# Which mutations improve a nanobody against a DUF6894 domain-containing protein?

The target is a bacterial DUF6894 domain-containing protein.

Target sequence: MPRFFFHIRDGATLIEDPDGSELPDLAAAREEAAQGARFLLAEKLKAGEVLDGQRFEITSAEGVVLALLLFKDLVKLR

Starting nanobody, the first "current lead": QVQLQESGGGLVQAGGSLRLSCAASGSKFSPSGMGWYRQAPGKQREFVAISFLFLNFLAGSVKGRFTISRDNAKNTVYLQMNSLEPEDTAVYYCNVGSLTEDYWGQGTQVTVSA

Computed backbone of the complex, before any changes:
Amino acid sequence: MPRFFFHIRDGATLIEDPDGSELPDLAAAREEAAQGARFLLAEKLKAGEVLDGQRFEITSAEGVVLALLLFKDLVKLR
Amino acid sequence: QVQLQESGGGLVQAGGSLRLSCAASGSKFSPSGMGWYRQAPGKQREFVAISFLFLNFLAGSVKGRFTISRDNAKNTVYLQMNSLEPEDTAVYYCNVGSLTEDYWGQGTQVTVSA
């Protein structure tokens, strides 16, 4: 199975996923990233923190950014 | 195939500590999540903690008392349980994998006496 890295971009700061996760394809990686972002958004909401400004940069083992997932796009509002 | 080995449970007095371990063996794999659930007699299984995509999350009822960590080189997740209370008495189950494919341990009994 391919390995995907779930780095978090926060402005100029990159928080690196040190190990990655083995998943069957990019679609599965997007779903896992969405769940990780939901966990983080729930914690931020409980703490009264800003929900905007972070994204996952789903990255291949070769260091290629394959997809972006903005955390705020998972928040469903009217 | 993935095999899970849980250890570290047992009997402890209220206020005490235990450390649970769950080691995943099998082919090389890097699971997106490794975590713990628990089930007390007559109750539904409930979430305790998870290490997911290198991030740690704990249930509100155990925050400040429990910590979760994992060692990806050993495919092992740990649950450090401090300040144990009788209501923490349950069978603790390890869960390892991803949203689409996961594995459960056999469970380890934790009993906290008053």

Residues are numbered sequentially along each chain as shown, not by an antibody scheme. Every structure and every effect on binding below comes from a structure prediction model scoring its own interfaces; nothing here is measured.

## 1. Ser30→Trp / Phe57→Tyr

Ser30, in the binder's CDR1, hydrogen-bonds to target Arg3 and pairs backbone to backbone with target Glu22. Phe57, in CDR2, lies against target Phe39, Leu40 and Glu43. With both replaced, the variant is far less likely to bind, by the model, and the starting design remains the current lead. The model finds no placement it trusts, so new contacts can't be read. Possibly the bulky Trp crowds a spot that held a small polar residue, but the pair can't be separated.

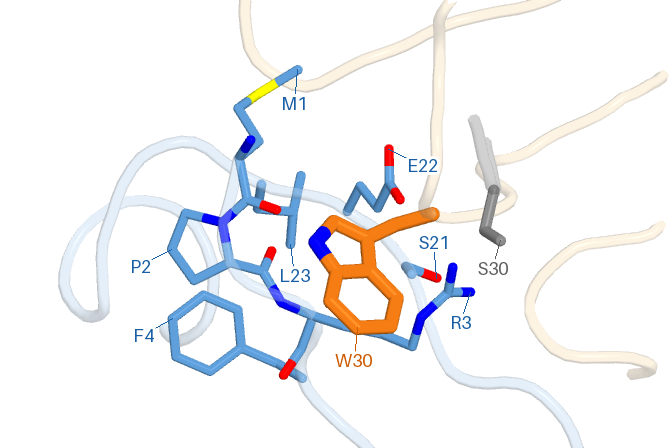
Close-up of Ser30→Trp laid onto the earlier design's pose, with the old side chain gray, the new one orange and target residues, including Arg3 and Glu22, blue. Each close-up shows one of several predicted models, with close polar atoms joined by dashes; the discussion ignores those that don't recur across predictions.

## 2. Phe29→Trp / Phe57→Trp

Phe29 (CDR1) only grazes target Glu22, while Phe57 makes the Phe39, Leu40 and Glu43 contacts described above. This variant falls far behind the current lead in the prediction, and the lead stays. Again there is no reliable pose. Both mutations keep an aromatic ring but enlarge it, so size is a plausible problem at either position.

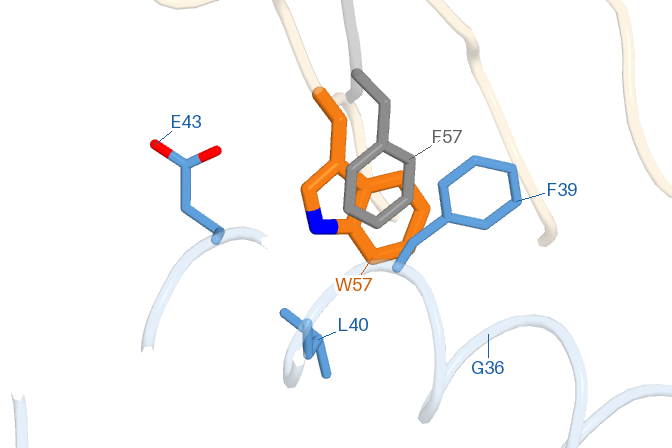
Close-up of Phe57→Trp beside target Gly36, Phe39, Leu40 and Glu43.

## 3. Ser30→Asn / Pro31→Gly

Ser30 has its links to target Arg3 and Glu22; its neighbor Pro31 has just a marginal contact with target Ser21. The modelled interaction gets much weaker, and the current lead is unchanged. The interface can't be resolved with confidence. Glycine is more flexible than proline, which may loosen this part of CDR1, though Asn30 could equally be responsible.

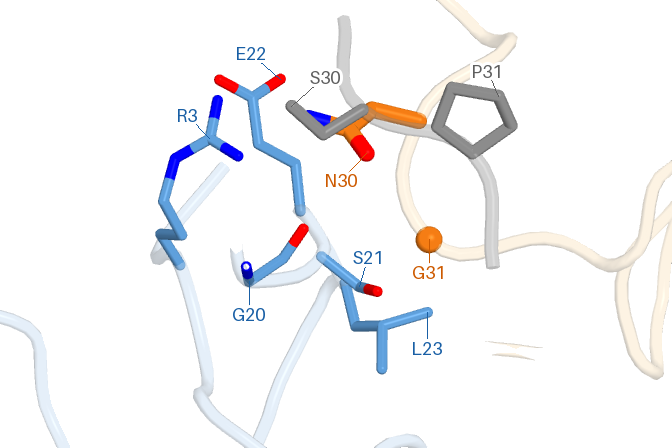
Close-up of Ser30→Asn and Pro31→Gly near target Arg3, Ser21 and Glu22.

## 4. Leu53→Tyr / Phe57→Met

Leu53 sits in CDR2 against target Phe6 and Glu32, and Phe57 covers Phe39, Leu40 and Glu43. The variant strongly underperforms in silico, so the starting design is kept. No dependable contacts emerge. Tyr53 brings a larger, more polar side chain, and Met57 gives up an aromatic ring; either could hurt.

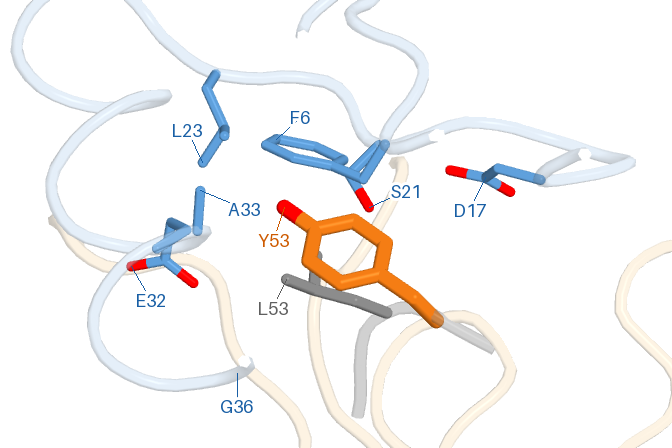
Close-up of Leu53→Tyr laid onto the earlier design's pose, near target Phe6, Glu32 and Gly36.

## 5. Leu53→Asn / Leu99→Pro

Leu53 keeps company with target Phe6 and Glu32. Leu99, in CDR3, packs against target Glu31, Glu32 and Gln35, and its backbone hydrogen-bonds to Glu32. This variant is expected to be a much weaker binder, and the lead stands. Its pose is too uncertain to interpret. One likely factor is that proline has no backbone N–H to offer for hydrogen bonding; another is polar Asn replacing a greasy Leu.

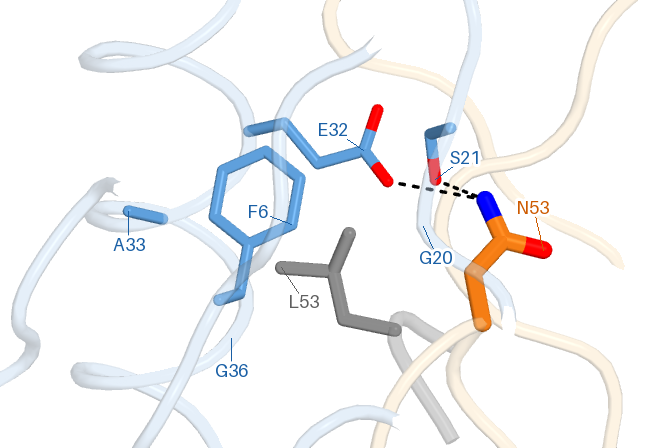
Close-up of Leu53→Asn near target Phe6, Glu32 and Gly36.

## 6. Ser30→Arg / Ser32→Asn

Both serines are in CDR1: Ser30 bonds with target Arg3 and Glu22, and Ser32 hydrogen-bonds to target Glu32. The variant comes out far behind in the prediction and is dropped. The model commits to no clear arrangement. Arg30 would place a positive charge near target Arg3, a plausible source of repulsion, but Asn32 changes at the same time.

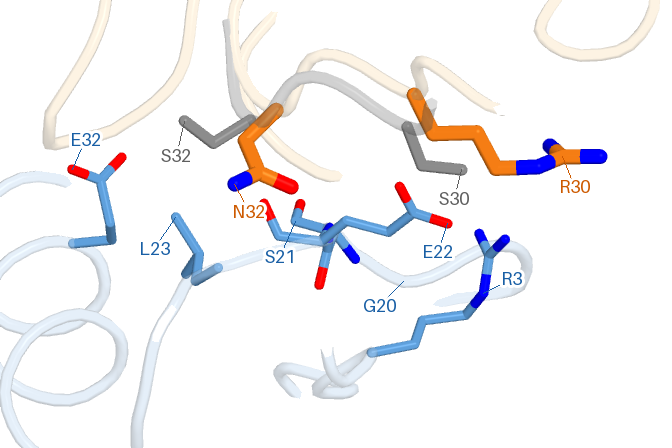
Close-up of Ser30→Arg and Ser32→Asn laid onto the earlier design's pose, near target Arg3, Glu22 and Glu32.

## 7. Phe57→Leu / Leu99→Ala

Here two greasy residues shrink: Phe57, against target Phe39, Leu40 and Glu43, and Leu99, against target Glu31, Glu32 and Gln35. By the model, binding becomes much less likely, and the current lead is retained. No trustworthy pose remains. The smaller side chains probably bury less surface, though the share of each is unknown.

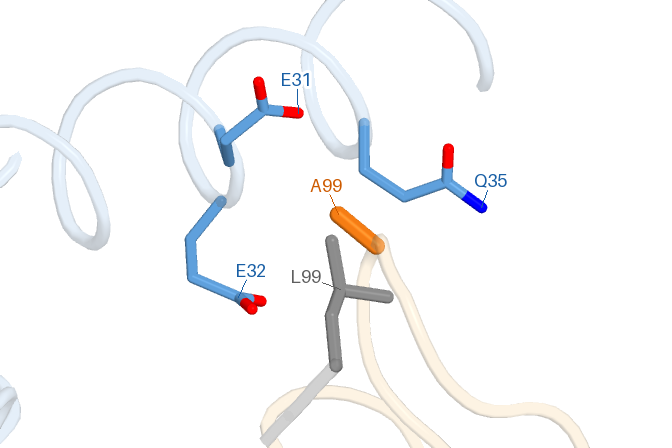
Close-up of Leu99→Ala beside target Glu31, Glu32 and Gln35.

## 8. Leu53→Tyr / Ser98→Ala

Leu53→Tyr returns with a new partner. Leu53 touches target Phe6 and Glu32; Ser98, in CDR3, makes only slight contact with target Leu23 and Glu32. The modelled interaction weakens drastically, leaving the lead in place. The contacts can't be read. Tyr53 has now failed to help beside two different partners, which makes it a suspect but doesn't isolate it.

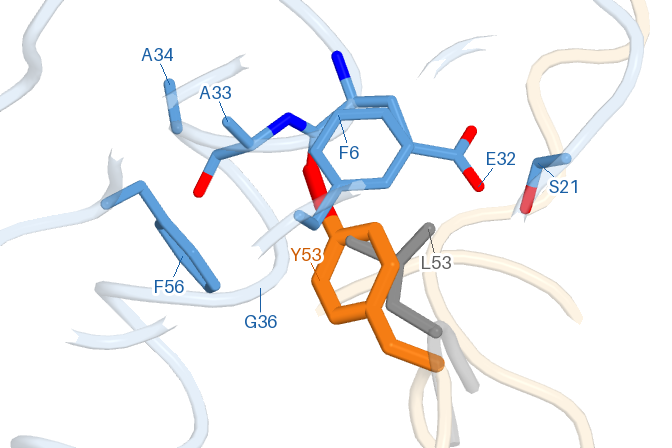
Close-up of Leu53→Tyr near target Phe6, Glu32 and Phe56.

## 9. Phe57→Gly / Ser98→Trp

Phe57 loses its whole side chain, and with it the means to cover target Phe39, Leu40 and Glu43. Ser98, lightly touching target Leu23 and Glu32, becomes the largest residue available. The variant underperforms in silico by a wide margin and isn't carried forward. The model offers no firm pose. Both the lost ring and the added bulk are plausible causes.

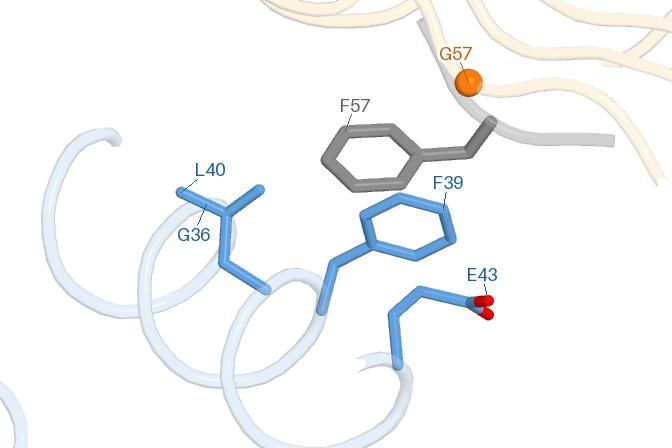
Close-up of Phe57→Gly beside target Gly36, Phe39, Leu40 and Glu43.

## 10. Phe52→Tyr / Ser98→Thr

Phe52 (CDR2) rests on target Glu32, Gln35, Gly36 and Phe39; Ser98 has its light contact with Leu23 and Glu32. Both mutations are chemically modest: one adds a hydroxyl, the other a methyl group. Even so, this is predicted to be a far weaker binder, and the lead holds. With no confident interface to inspect, the contacts don't explain so large a drop.

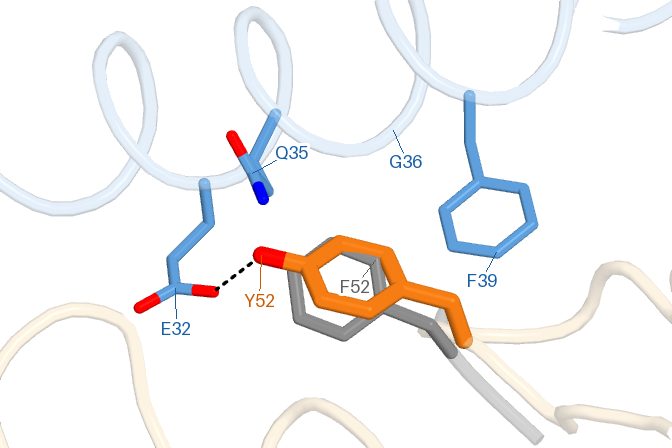
Close-up of Phe52→Tyr beside target Glu32, Gln35, Gly36 and Phe39.

## 11. Phe52→Trp / Leu53→Arg

These neighbors in CDR2 cover adjoining ground: Phe52 on target Glu32, Gln35, Gly36 and Phe39, Leu53 on Phe6 and Glu32. The variant trails the current lead badly in the prediction and is set aside. Its binding pose stays unresolved. Arg53 could in principle attract Glu32, but it also puts a charge beside greasy Phe6, which may cost more.

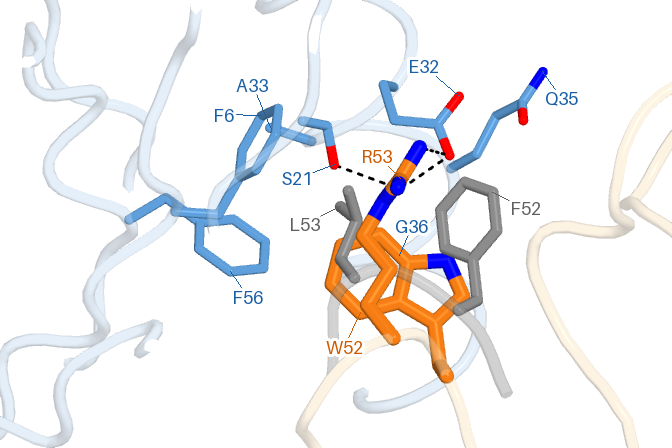
Close-up of Phe52→Trp and Leu53→Arg near target Phe6, Glu32, Gln35 and Gly36.

## 12. Leu53→Met / Leu99→Arg

Leu53 contacts target Phe6 and Glu32; Leu99 packs on Glu31, Glu32 and Gln35 and adds a backbone hydrogen bond to Glu32. The variant is less likely to bind, by the model, a clear loss but not among the most severe, and the starting design remains the lead. This time contacts are visible. Met53 reaches Phe6 and Phe56 but leaves Glu32, while Arg99 keeps only Glu31 and loses the backbone bond. Ser30's backbone pairing with Glu22 and Asn72's packing on Asp19 also vanish. Met53 stays greasy, which may be why a pose survives.

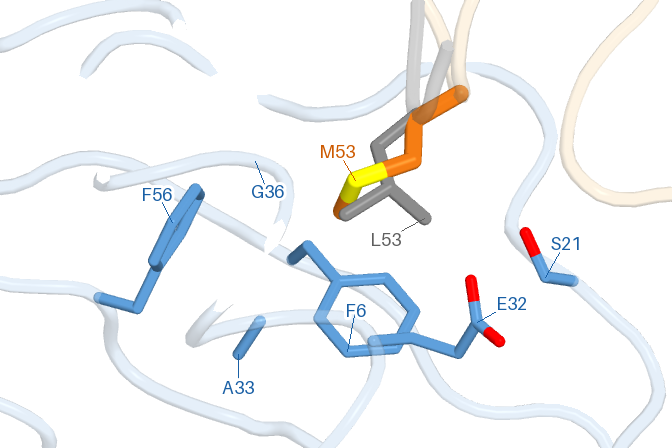
Close-up of Leu53→Met near target Phe6, Glu32, Gly36 and Phe56.

## 13. Leu53→Asn / Ser98→Arg

Leu53, on target Phe6 and Glu32, again becomes Asn, while Ser98, at the edge of Leu23 and Glu32, gains a positive charge. The modelled interaction is much weaker, so nothing changes in the lead. No pose can be relied on. Polar Asn is a poor match for Phe6, and Arg98 evidently doesn't rescue the pair despite the acidic residue nearby.

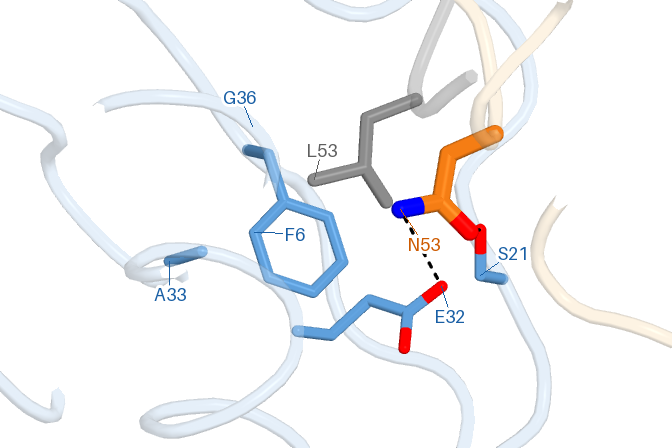
Close-up of Leu53→Asn near target Phe6, Glu32 and Gly36.

## 14. Pro31→Ile / Thr100→Ile

Pro31 (CDR1) and Thr100 (CDR3) have only marginal contacts, with target Ser21 and Glu32 respectively. This variant outperforms the starting design in silico by a clear margin and becomes the current lead. Neither isoleucine holds a steady target contact. Instead, Phe29 now packs on Met1 and Pro24, and Ser30's side chain hydrogen-bonds to the backbone of Glu22. In exchange, Ser30's bond to Arg3, Asn72's packing on Asp19 and Leu99's backbone bond to Glu32 are lost. The contacts don't settle why the balance is favorable.

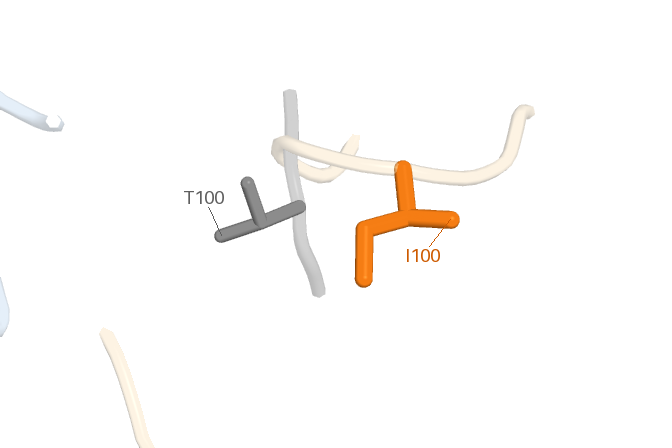
Close-up of Thr100→Ile, where no target residue is close enough to be drawn.

## 15. Phe29→Ile / Ile100→Arg

In the new lead, Phe29 packs on target Met1 and Pro24, while Ile100 has no steady contact. Changing both puts the variant far ahead in the prediction, and it takes over as the current lead. Arg100 forms salt bridges with Asp25 and Glu31 and packs on Ala28, and Leu99 regains its backbone bond to Glu32. Ile29 merely grazes Met1, and Ser30 loses its packing on Ser21 and Glu22 and its backbone pairing with Glu22. Opposite charges meeting at position 100 are the likeliest source of the gain, though Ile29 arrives at the same time.

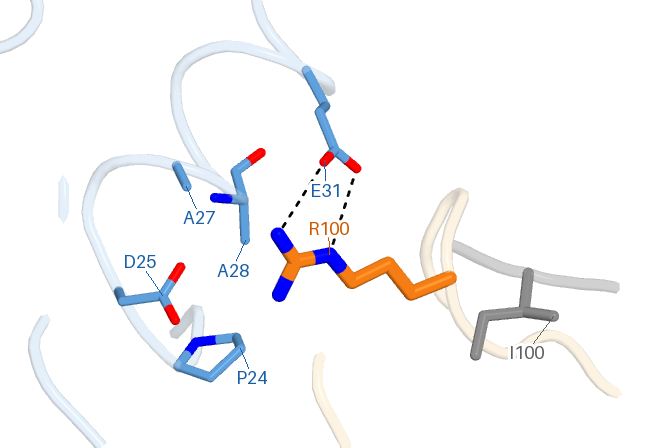
Close-up of Ile100→Arg near target Pro24, Asp25, Ala27, Ala28 and Glu31.

## 16. Phe54→Glu / Phe57→Leu

Phe54 (CDR2) reaches into target Phe6, Ile8, Ile15, Glu16, Asp17 and Pro18; Phe57 covers Phe39, Leu40 and Glu43. The variant is expected to be a far weaker binder than the current lead, which stays. The pose is no longer dependable. Glu54 would set a negative charge among greasy residues and close to two acids, a likely mismatch, although Leu57 may contribute.

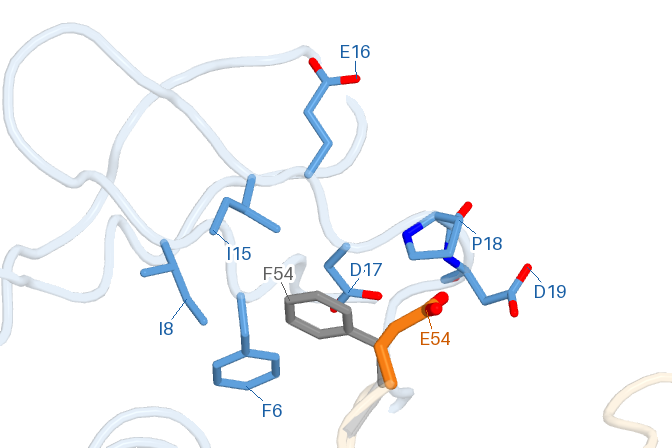
Close-up of Phe54→Glu laid onto the earlier design's pose, near target Phe6, Ile8, Ile15, Glu16, Asp17 and Pro18.

## 17. Ile31→Tyr / Arg100→Met

Ile31 only skims target Ser21 and Glu22, whereas Arg100 holds the salt bridges to Asp25 and Glu31 and the packing on Ala28. The variant drops far behind the current lead in the prediction, and the lead is kept. Tyr31 still just skims Ser21, Met100 has a faint contact with Glu32, and Leu99 no longer packs on Glu31. Uncharged Met can't replace the salt bridges, which probably matters most, but Tyr31 isn't excluded.

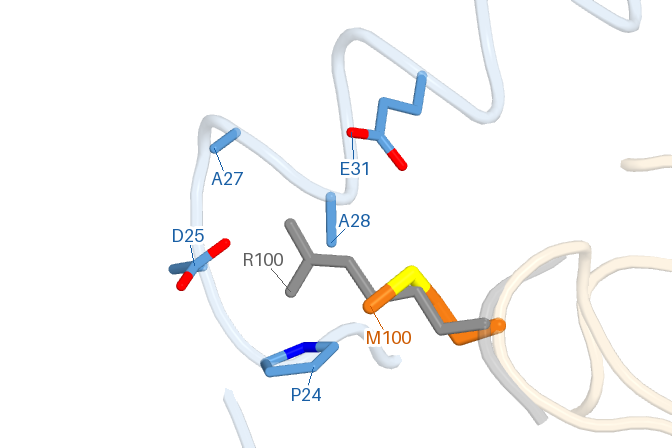
Close-up of Arg100→Met near target Pro24, Asp25, Ala27, Ala28 and Glu31.

## The best design, and what this target wants

The best design overall is the variant from trial 15, predicted to be a far stronger binder than the start. It carries Phe29→Ile, Pro31→Ile and Thr100→Arg.

Final sequence: QVQLQESGGGLVQAGGSLRLSCAASGSKISISGMGWYRQAPGKQREFVAISFLFLNFLAGSVKGRFTISRDNAKNTVYLQMNSLEPEDTAVYYCNVGSLREDYWGQGTQVTVSA

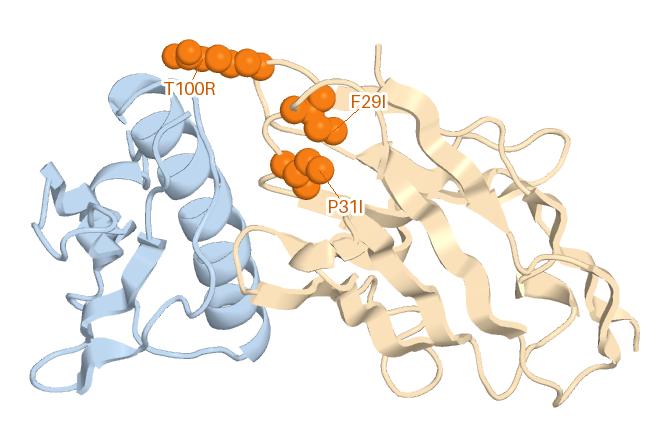
The whole final complex, with the target pale blue, the binder pale orange and the side chains that differ from the start shown as orange spheres.

The predictions favor a greasy CDR2 surface flanked by well-placed polar and charged contacts. Phe52, Phe54 and Phe57 pack along the target, with Leu53 at Phe6 and Glu32 and Leu55 at Ile8 and Leu40. No replacement tried at 52, 53, 54 or 57 comes out ahead, including larger aromatics at 52 and 57. Each was tested alongside another mutation, so the cost of any one is uncertain, and Leu55 was never changed.

In CDR3, the predictions favor Leu at 99, for packing and its backbone bond to Glu32, and Arg at 100, facing Asp25 and Glu31. Arg100 has the best-supported case: the prediction improves greatly when it arrives and falls sharply when it leaves, though a CDR1 residue changes both times. Positive charge is no general remedy, since Arg at 30, 53, 98 or 99 appears only in variants that fall behind.

Small serines suit positions 30, 32 and 98 in these models, again with the doubt that paired mutations bring. Ile at 29 and 31 belongs to the best design, but its own contribution is unproven. Lys63, paired with Glu43, and Asn72, bonded to Asp19, were never varied; their contacts make them sensible to keep. The main things to avoid are polar or charged residues in the greasy CDR2 patch, and giving up the charge at position 100.